Biochemist: The target is a DUF6950 family protein from Endozoicomonas, possibly a single domain of it: MRNHNWHVDLAHFIEERRHRPFVWGEHDCCLFCADAAVLTCGTDPAEPYRGRYDDEPGAWQALKDYGDGTIAGAWSKCFDEIEVRQIQRGDVCLFEANPAAELPQARHACALSFGSRLWVVTPGDGGLRTLPLSSAVKAWRVE

The starting design is a 90-residue minibinder: MKLKERLKEIVNKKVEELLKDIEIIDKDVVFIDADDGVDINIVVQGKKEEDVLRTANILLDYFKKNYEGEVEVKLFDGILAFIYLVKKKN

Here is the predicted structure of the unmutated complex.
Amino acid sequence: MRNHNWHVDLAHFIEERRHRPFVWGEHDCCLFCADAAVLTCGTDPAEPYRGRYDDEPGAWQALKDYGDGTIAGAWSKCFDEIEVRQIQRGDVCLFEANPAAELPQARHACALSFGSRLWVVTPGDGGLRTLPLSSAVKAWRVE
Amino acid sequence: MKLKERLKEIVNKKVEELLKDIEIIDKDVVFIDADDGVDINIVVQGKKEEDVLRTANILLDYFKKNYEGEVEVKLFDGILAFIYLVKKKN
């Protein structure tokens, strides 16, 4: 169930994070989306993984050590999967960030739905990027 | 002056003017730089459902007349969550 003021809170959250640089284990694609879920409904899909990694190989190892090895599993443990066409403001999805990756779990990243677009933290110091909603390949109702 | 800062000055003033005769419980306006423009996020809690609907129509008319862009409008429980993406010029 979402907090009373979640629409305003989510807008401020995105604005506050707009230029924040990518940092594994602090502000990455999955933690950005998990922080949004905590903000809007108080549920943290990233809780088992926080403080457990500080680089990309560590992120994948944490998924194995503390979960089922997948990002999707972490989200499904907390929220119901929905069809991608059902995505609404504040929901989270996966998109193909790195389709060439040898490991299947490394091919996808998290994105947050807002303003009829997906918002994502990408490596570097450029802040948030946006993608079309059509980029989503798997989605969850965050409530 | 960057697009976001210019829009903040113009739009905040205009929204106050446009909504001055509507009974609004609460209003917040958030401006977010996007890759292709500026998202202008307006959340309004109205006293009556008709005030929320009237606010939505007024804002839609204003933004569609004055800015090239895209809109998302959600209405629920006496709240308007209005987003207009003002596209920046190439």
């Amino acid at each position: 169930m979402r907090n009373h003021n979640w629409h305003v809170d989510l807008a401020h959250f995105i604005e506050e994070r707009r230029h924040r640089p990518f940092v594994w284990g602090e502000h990455d694609c999955c933690l950005f989306c998990a922080d949004a879920a905590v903000l809007t409904c108080g549920t943290d899909p990233a809780e088992p993984y926080r403080g457990r990694y500080d680089d990309e190989p560590g992120a994948w190892q944490a998924l194995k050590d503390y979960g089922d090895g997948t990002i999707a599993g972490a989200w499904s443990k907390c929220f119901d999967e929905i069809e991608v066409r059902q995505i609404q403001r504040g929901d989270v999805c996966l998109f193909e960030a790195n389709p060439a990756a040898e490991l299947p779990q490394a091919r996808h990243a998290c994105a947050l739905s807002f303003g009829s677009r997906l918002w994502v933290v990408t490596p570097g110091d450029g802040g948030l990027r946006t993608l079309p909603l059509s980029s989503a390949v798997k989605a969850w109702r965050v409530e | 002056m960057k697009l976001k800062e210019r829009l903040k000055e113009i739009v905040n003033k205009k929204v106050e003017e446009l909504l001055k005769d509507i009974e609004i419980i609460d209003k917040d306006v958030v401006f977010i730089d996007a890759d292709d423009g500026v998202d202008i996020n307006i959340v309004v809690q109205g006293k009556k459902e008709e005030d929320v609907l009237r606010t939505a129509n007024i804002l839609l008319d204003y933004f569609k007349k004055n800015y090239e862009g895209e809109v998302e409008v959600k209405l629920f429980d006496g709240i308007l969550a209005f987003i207009y993406l003002v596209k920046k010029k190439n």

How does it sit?

Structural biologist: The structures and outcomes here all come from computational predictions judged at the interface, not from measurements. The binder lays a four-stranded sheet against the target. Its V30, I32 and V43 rest on the target helix running from W6 to R18, and I32 also reaches target W119. Binder D35, D36, D39 and E72 form salt bridges with target arginines.

Biochemist: D26K with G46V: good idea or bad idea for binding?

Structural biologist: Good idea; predicted affinity rises, and this variant becomes the running best. On the binder's first strand, D26 has no steady partner, while K26 only brushes target N5. Position 46, on the second strand, makes no lasting target contact either way. Valine generally suits strands better than glycine, but the contacts don't explain the gain or assign it to either change.

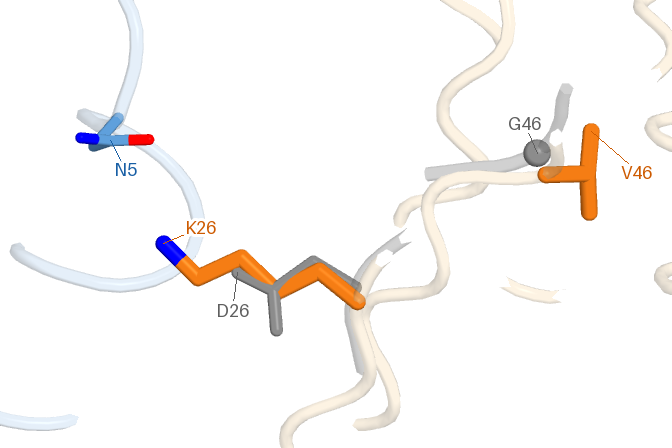
D26K and G46V, shown with target N5; in close-ups, old side chains are gray, new ones orange and target residues blue. Only one of the repeated predictions is pictured each time, with dashes for its possible hydrogen bonds; the text goes by what most predictions agree on, which may be fewer bonds.

Biochemist: True or false: the A34I, E72Q variant binds less tightly than the running best.

Structural biologist: True, it is predicted to bind far less tightly. Residue 34 still rests on target W119. On the third strand, E72 pairs with target R89 and hydrogen-bonds to the G115 backbone, whereas neutral Q72 only grazes R89. Binder D35 also loses its links to target R129 and the T130 backbone. Removing the charge may hurt, but either change could be responsible.

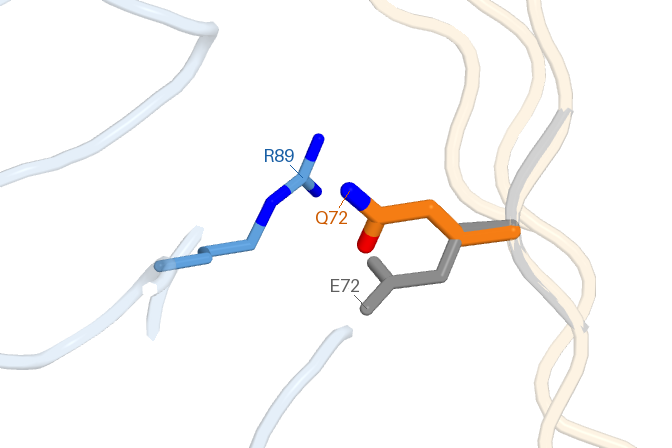
E72Q with target R89, the old binder laid onto the new pose.

Biochemist: If we introduce F31D, should we expect the binder to improve?

Structural biologist: No, expect a steep decline. F31, on the first strand, hardly meets target E15, but D31 puts a negative charge near that glutamate. Binder E72 and A81 also lose hydrogen bonds to the target. Repulsion may contribute, as may losing a bulky residue that supports the sheet.

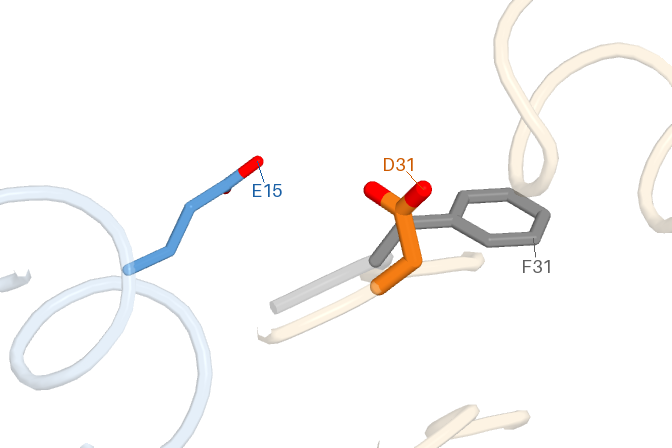
F31D with target E15.

Biochemist: Does I32F with V43L weaken or strengthen the grip?

Structural biologist: It weakens the predicted grip greatly. I32 nestles among target A11, I14, E15 and W119, and V43 lies against target H7 and V8. With both enlarged, no reliable pose emerges, so I can't describe new contacts. Crowding at either site is plausible.

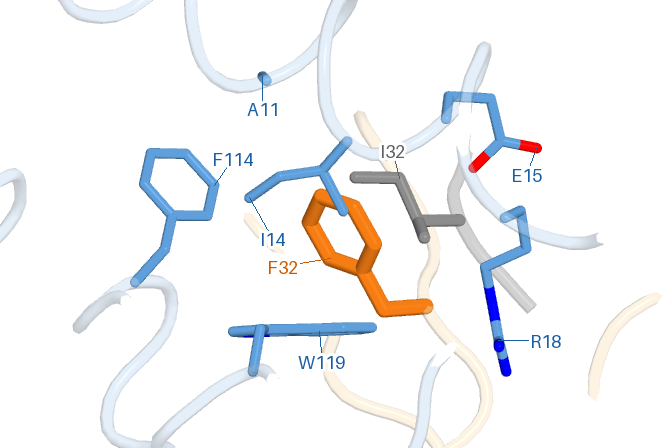
I32F with target A11, I14, E15, R18, F114 and W119.

Biochemist: Would the E72D variant outcompete the running best?

Structural biologist: Yes, the prediction suggests it would, so E72D is carried forward. Aspartate keeps the salt bridge to target R89 and the contact with G115. The hydrogen bond to G115 goes, and residue 72's own backbone now bonds to R89. The shorter acid may let the strand settle more snugly.

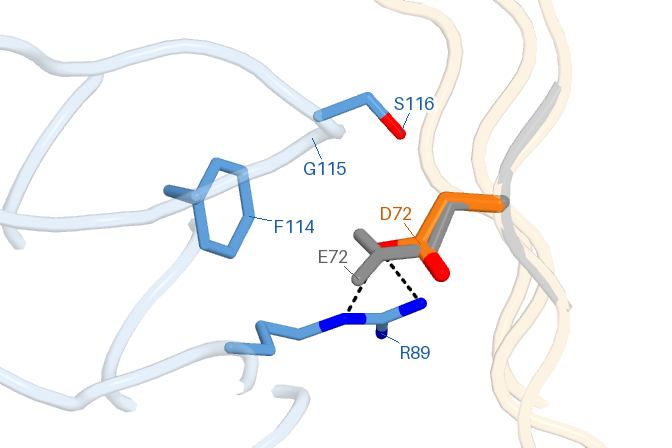
E72D with target R89, F114, G115 and S116.

Biochemist: Is D35L a good or bad idea?

Structural biologist: Bad idea; computed binding drops sharply. D35, in a binder loop, lies against target R129 and hydrogen-bonds to T130, including its backbone. Leucine's side chain cannot make such bonds and merely skims target R18, while binder A34 loses target W119. I infer that this loop needs a polar anchor.

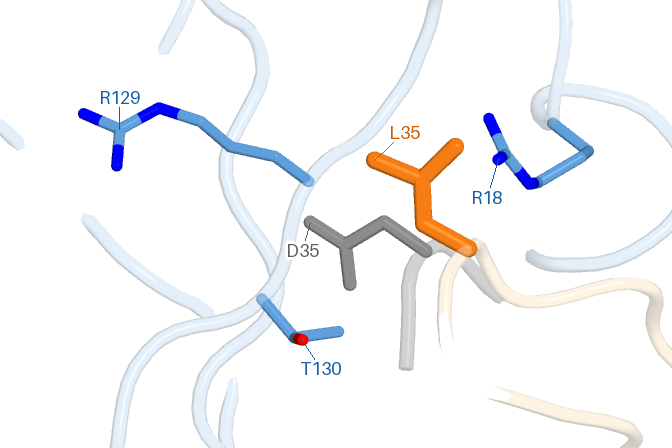
D35L with target R18, R129 and T130.

Biochemist: True or false: K74Q with A81Q binds less tightly than the running best.

Structural biologist: True, and by a wide predicted margin. Third-strand K74 makes only glancing contacts, while fourth-strand A81 touches target H7 and bonds to R89 through its backbone. Both glutamines hydrogen-bond to R89, but binder D72 loses its backbone bond there and binder N41 leaves target F114. The new contacts may displace better ones, though I can't separate the changes.

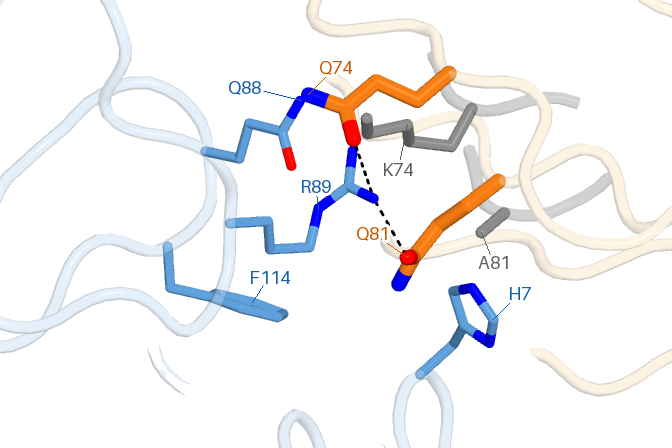
A81Q and K74Q with target H7, Q88, R89 and F114.

Biochemist: Should we expect an improvement from D33E?

Structural biologist: No, expect a decline. This first-strand residue bonds to target R18 through its backbone, and glutamate does the same. The longer side chain gains nothing, and the contacts leave the loss unexplained.

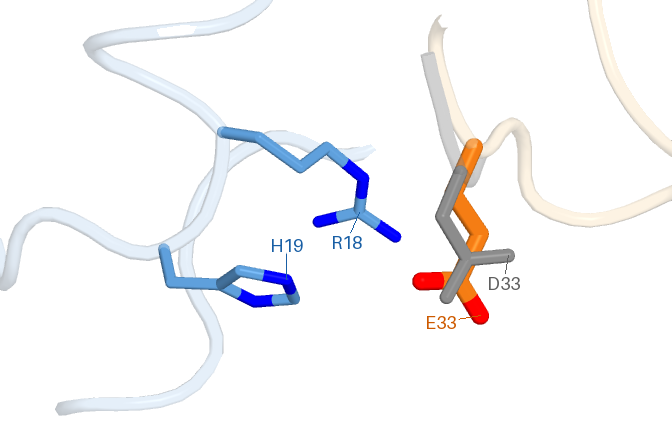
D33E with target R18 and H19.

Biochemist: Does I32Y loosen or tighten the hold?

Structural biologist: It loosens the modelled hold drastically. Isoleucine's fit against target A11, I14, E15 and W119 gives way to no trustworthy pose. This change comes alone and echoes the variant containing I32F, suggesting that an aromatic ring is too bulky here.

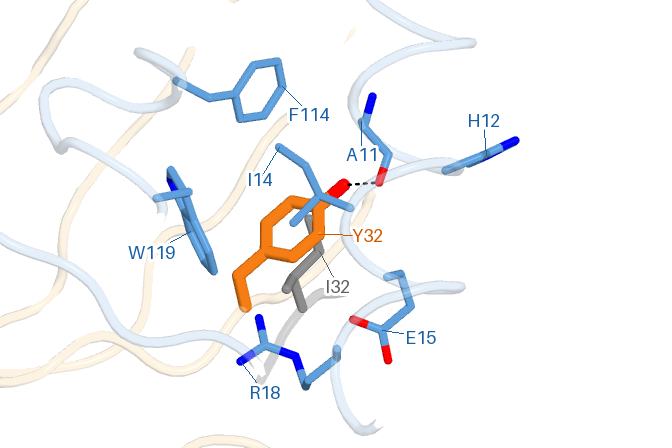
I32Y with target A11, H12, I14, E15, R18, F114 and W119.

Biochemist: Would D36N with F76N beat the running best for the target?

Structural biologist: No, it is predicted to lose heavily. The binder's loop residue D36 pairs with target R117 and hydrogen-bonds to T130, and its third-strand F76 leans on target H7. Neither asparagine holds a steady contact. Charge and ring disappear together, so their shares of the loss are unclear.

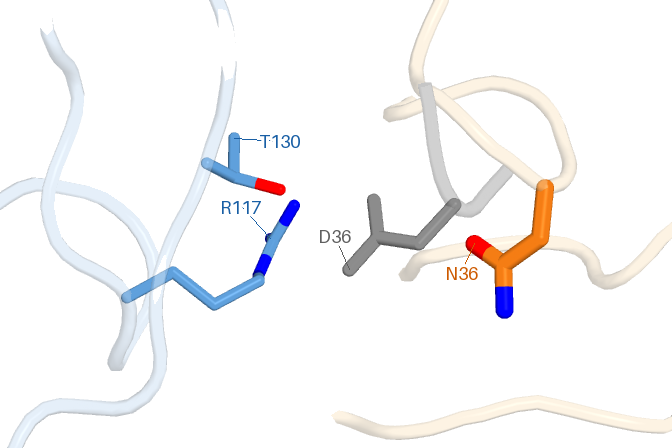
D36N with target R117 and T130.

Biochemist: A34L with E70A: good or bad for binding?

Structural biologist: Bad; predicted affinity falls a long way. Leucine still meets target W119, and third-strand residue 70 loses only a faint contact with target S116. However, binder D35 loses its hydrogen bonds to target T130. The A34I variant also disturbs D35, so bulk at 34 may dislodge the loop, though neither variant isolates it.

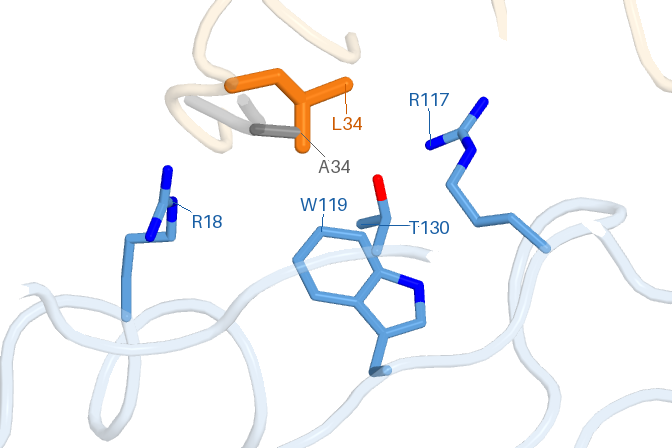
A34L with target R18, R117, W119 and T130.

Biochemist: True or false: K74F binds less tightly than the running best.

Structural biologist: True; modelled binding is much weaker. Where lysine just brushes target H7, Q88 and R89, phenylalanine presses on W6, H7 and R89. Meanwhile binder D72 and A81 lose their backbone bonds to R89. As with the glutamine variant, closer contact at 74 seems to disturb the neighbors.

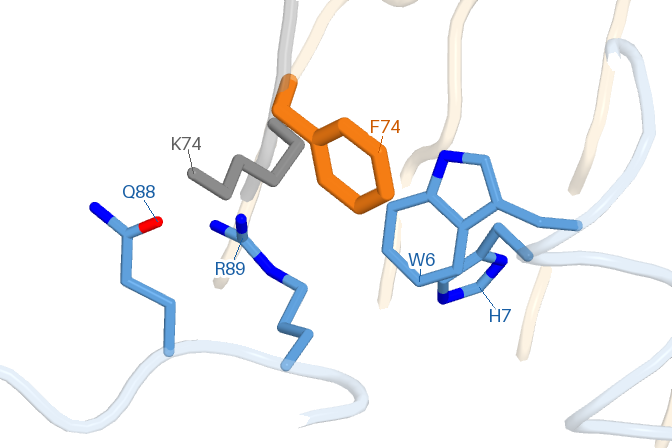
K74F with target W6, H7, Q88 and R89.

Biochemist: If we make I83T, should binding improve?

Structural biologist: Yes, improvement is expected, and this becomes the running best. On the fourth strand, I83 touches target R89, F114 and G115; threonine keeps only G115. Binder I32 now reaches target F114, binder N41 hydrogen-bonds to R89, and binder D39 trades its salt bridge with target R117 for contact with W119. Binder D72 loses its bonds to R89, so those are apparently dispensable here. The smaller, still strand-friendly residue may let the sheet reseat.

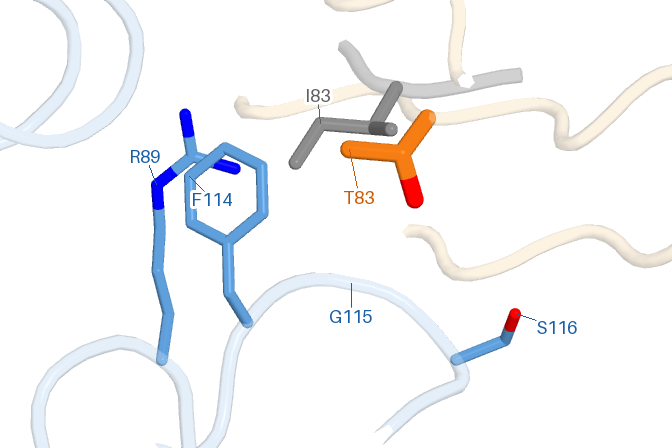
I83T with target R89, F114, G115 and S116.

Biochemist: Does F76D weaken or strengthen the grip?

Structural biologist: Neither; the predicted grip is essentially unchanged, and the running best keeps F76. The ring now lies against target W6, H7, Q88 and R89. Aspartate keeps only H7 but hydrogen-bonds to it, while binder K74 picks up W6 and Q88. Those gains may offset the lost packing.

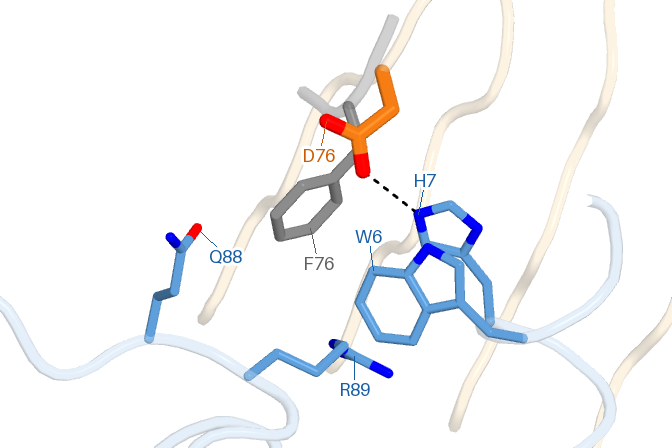
F76D with target W6, H7, Q88 and R89.

Biochemist: Would K87Y outcompete the running best?

Structural biologist: Plausibly not; they look evenly matched in the prediction, so K87 stays. This fourth-strand lysine sits near the likewise positive target R117, which tyrosine scarcely touches. Removing the like charge brings no clear benefit, suggesting that any repulsion is mild.

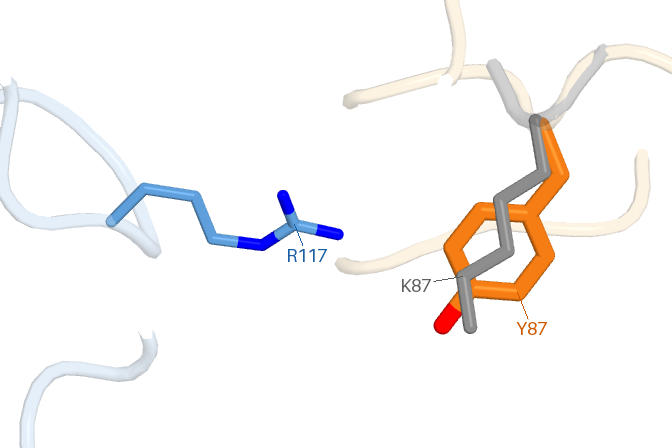
K87Y with target R117.

Biochemist: F31V with E70R: good idea or bad?

Structural biologist: Bad; computed binding drops steeply. Valine, like phenylalanine, only grazes target E15. In the running best, E70 hydrogen-bonds to target S116 and pairs with R117, and arginine loses both bonds. Charge reversal is a likely cost, but both variants lacking F31 fare poorly, so that ring may matter too.

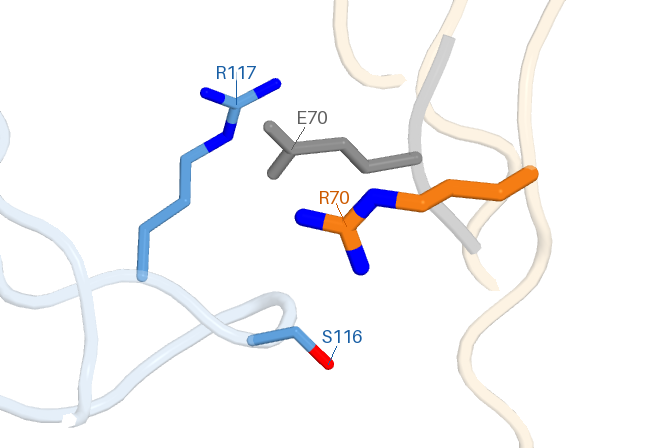
E70R with target S116 and R117.

Biochemist: True or false: I32M with L85H binds less tightly than the running best.

Structural biologist: True, far less tightly in the prediction. Methionine touches the same target residues as isoleucine, and fourth-strand H85 keeps leucine's contact with target R117 while adding a hydrogen bond. Elsewhere, binder V30 loses target E15 and binder D39 loses target W119. Flexible methionine may seat the sheet less well, but the contacts don't settle the cause.

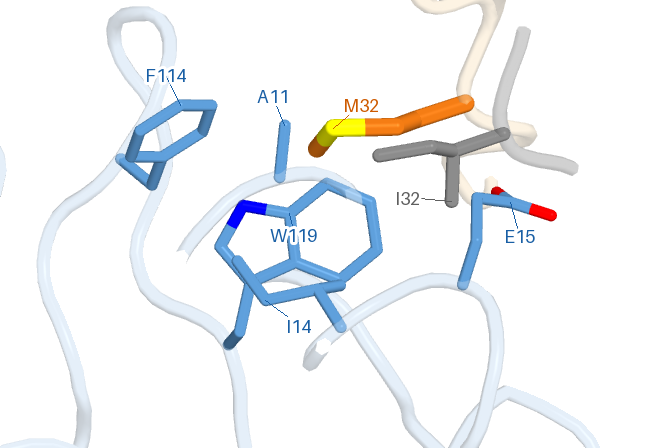
I32M with target A11, I14, E15, F114 and W119.

Biochemist: Which design comes out best overall?

Structural biologist: The one carrying D26K, G46V, E72D and I83T. It is predicted to bind far better than the start, with a confidently modelled interface.

Its sequence is: MKLKERLKEIVNKKVEELLKDIEIIKKDVVFIDADDGVDINIVVQVKKEEDVLRTANILLDYFKKNYEGEVDVKLFDGILAFTYLVKKKN

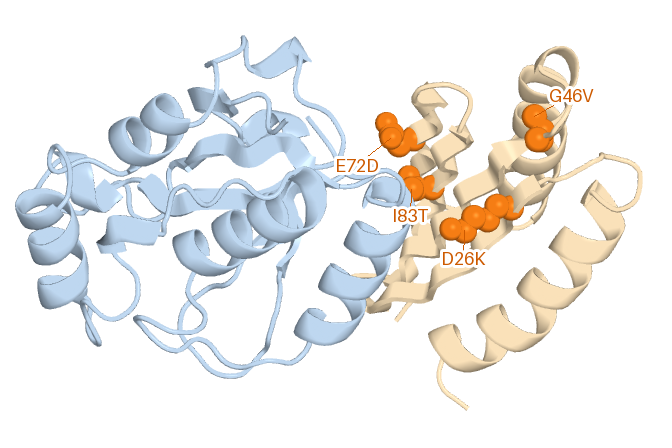
The whole final complex, with the target pale blue, the binder pale orange and side chains that differ from the start as orange spheres.

Biochemist: So what does this target want from a binder?

Structural biologist: The predictions favor compact hydrophobic side chains along the target's helix: binder V30, V43 and especially I32, which also reaches target F114 and W119. Around them they favor acids, with binder D35 bonding to target T130 and binder D36 and E70 facing target R117, although only D35 is changed on its own. Near target G115, short side chains do best, aspartate at binder position 72 and threonine at 83. Binder positions 76 and 87 tolerate the alternatives tried.

The predictions argue against aromatics at binder positions 32 and 74, leucine at 35, glutamate at 33 and replacing F31, and less certainly against bulk at 34. They favor side chains that let the whole sheet sit well over those that add contacts at their neighbors' expense.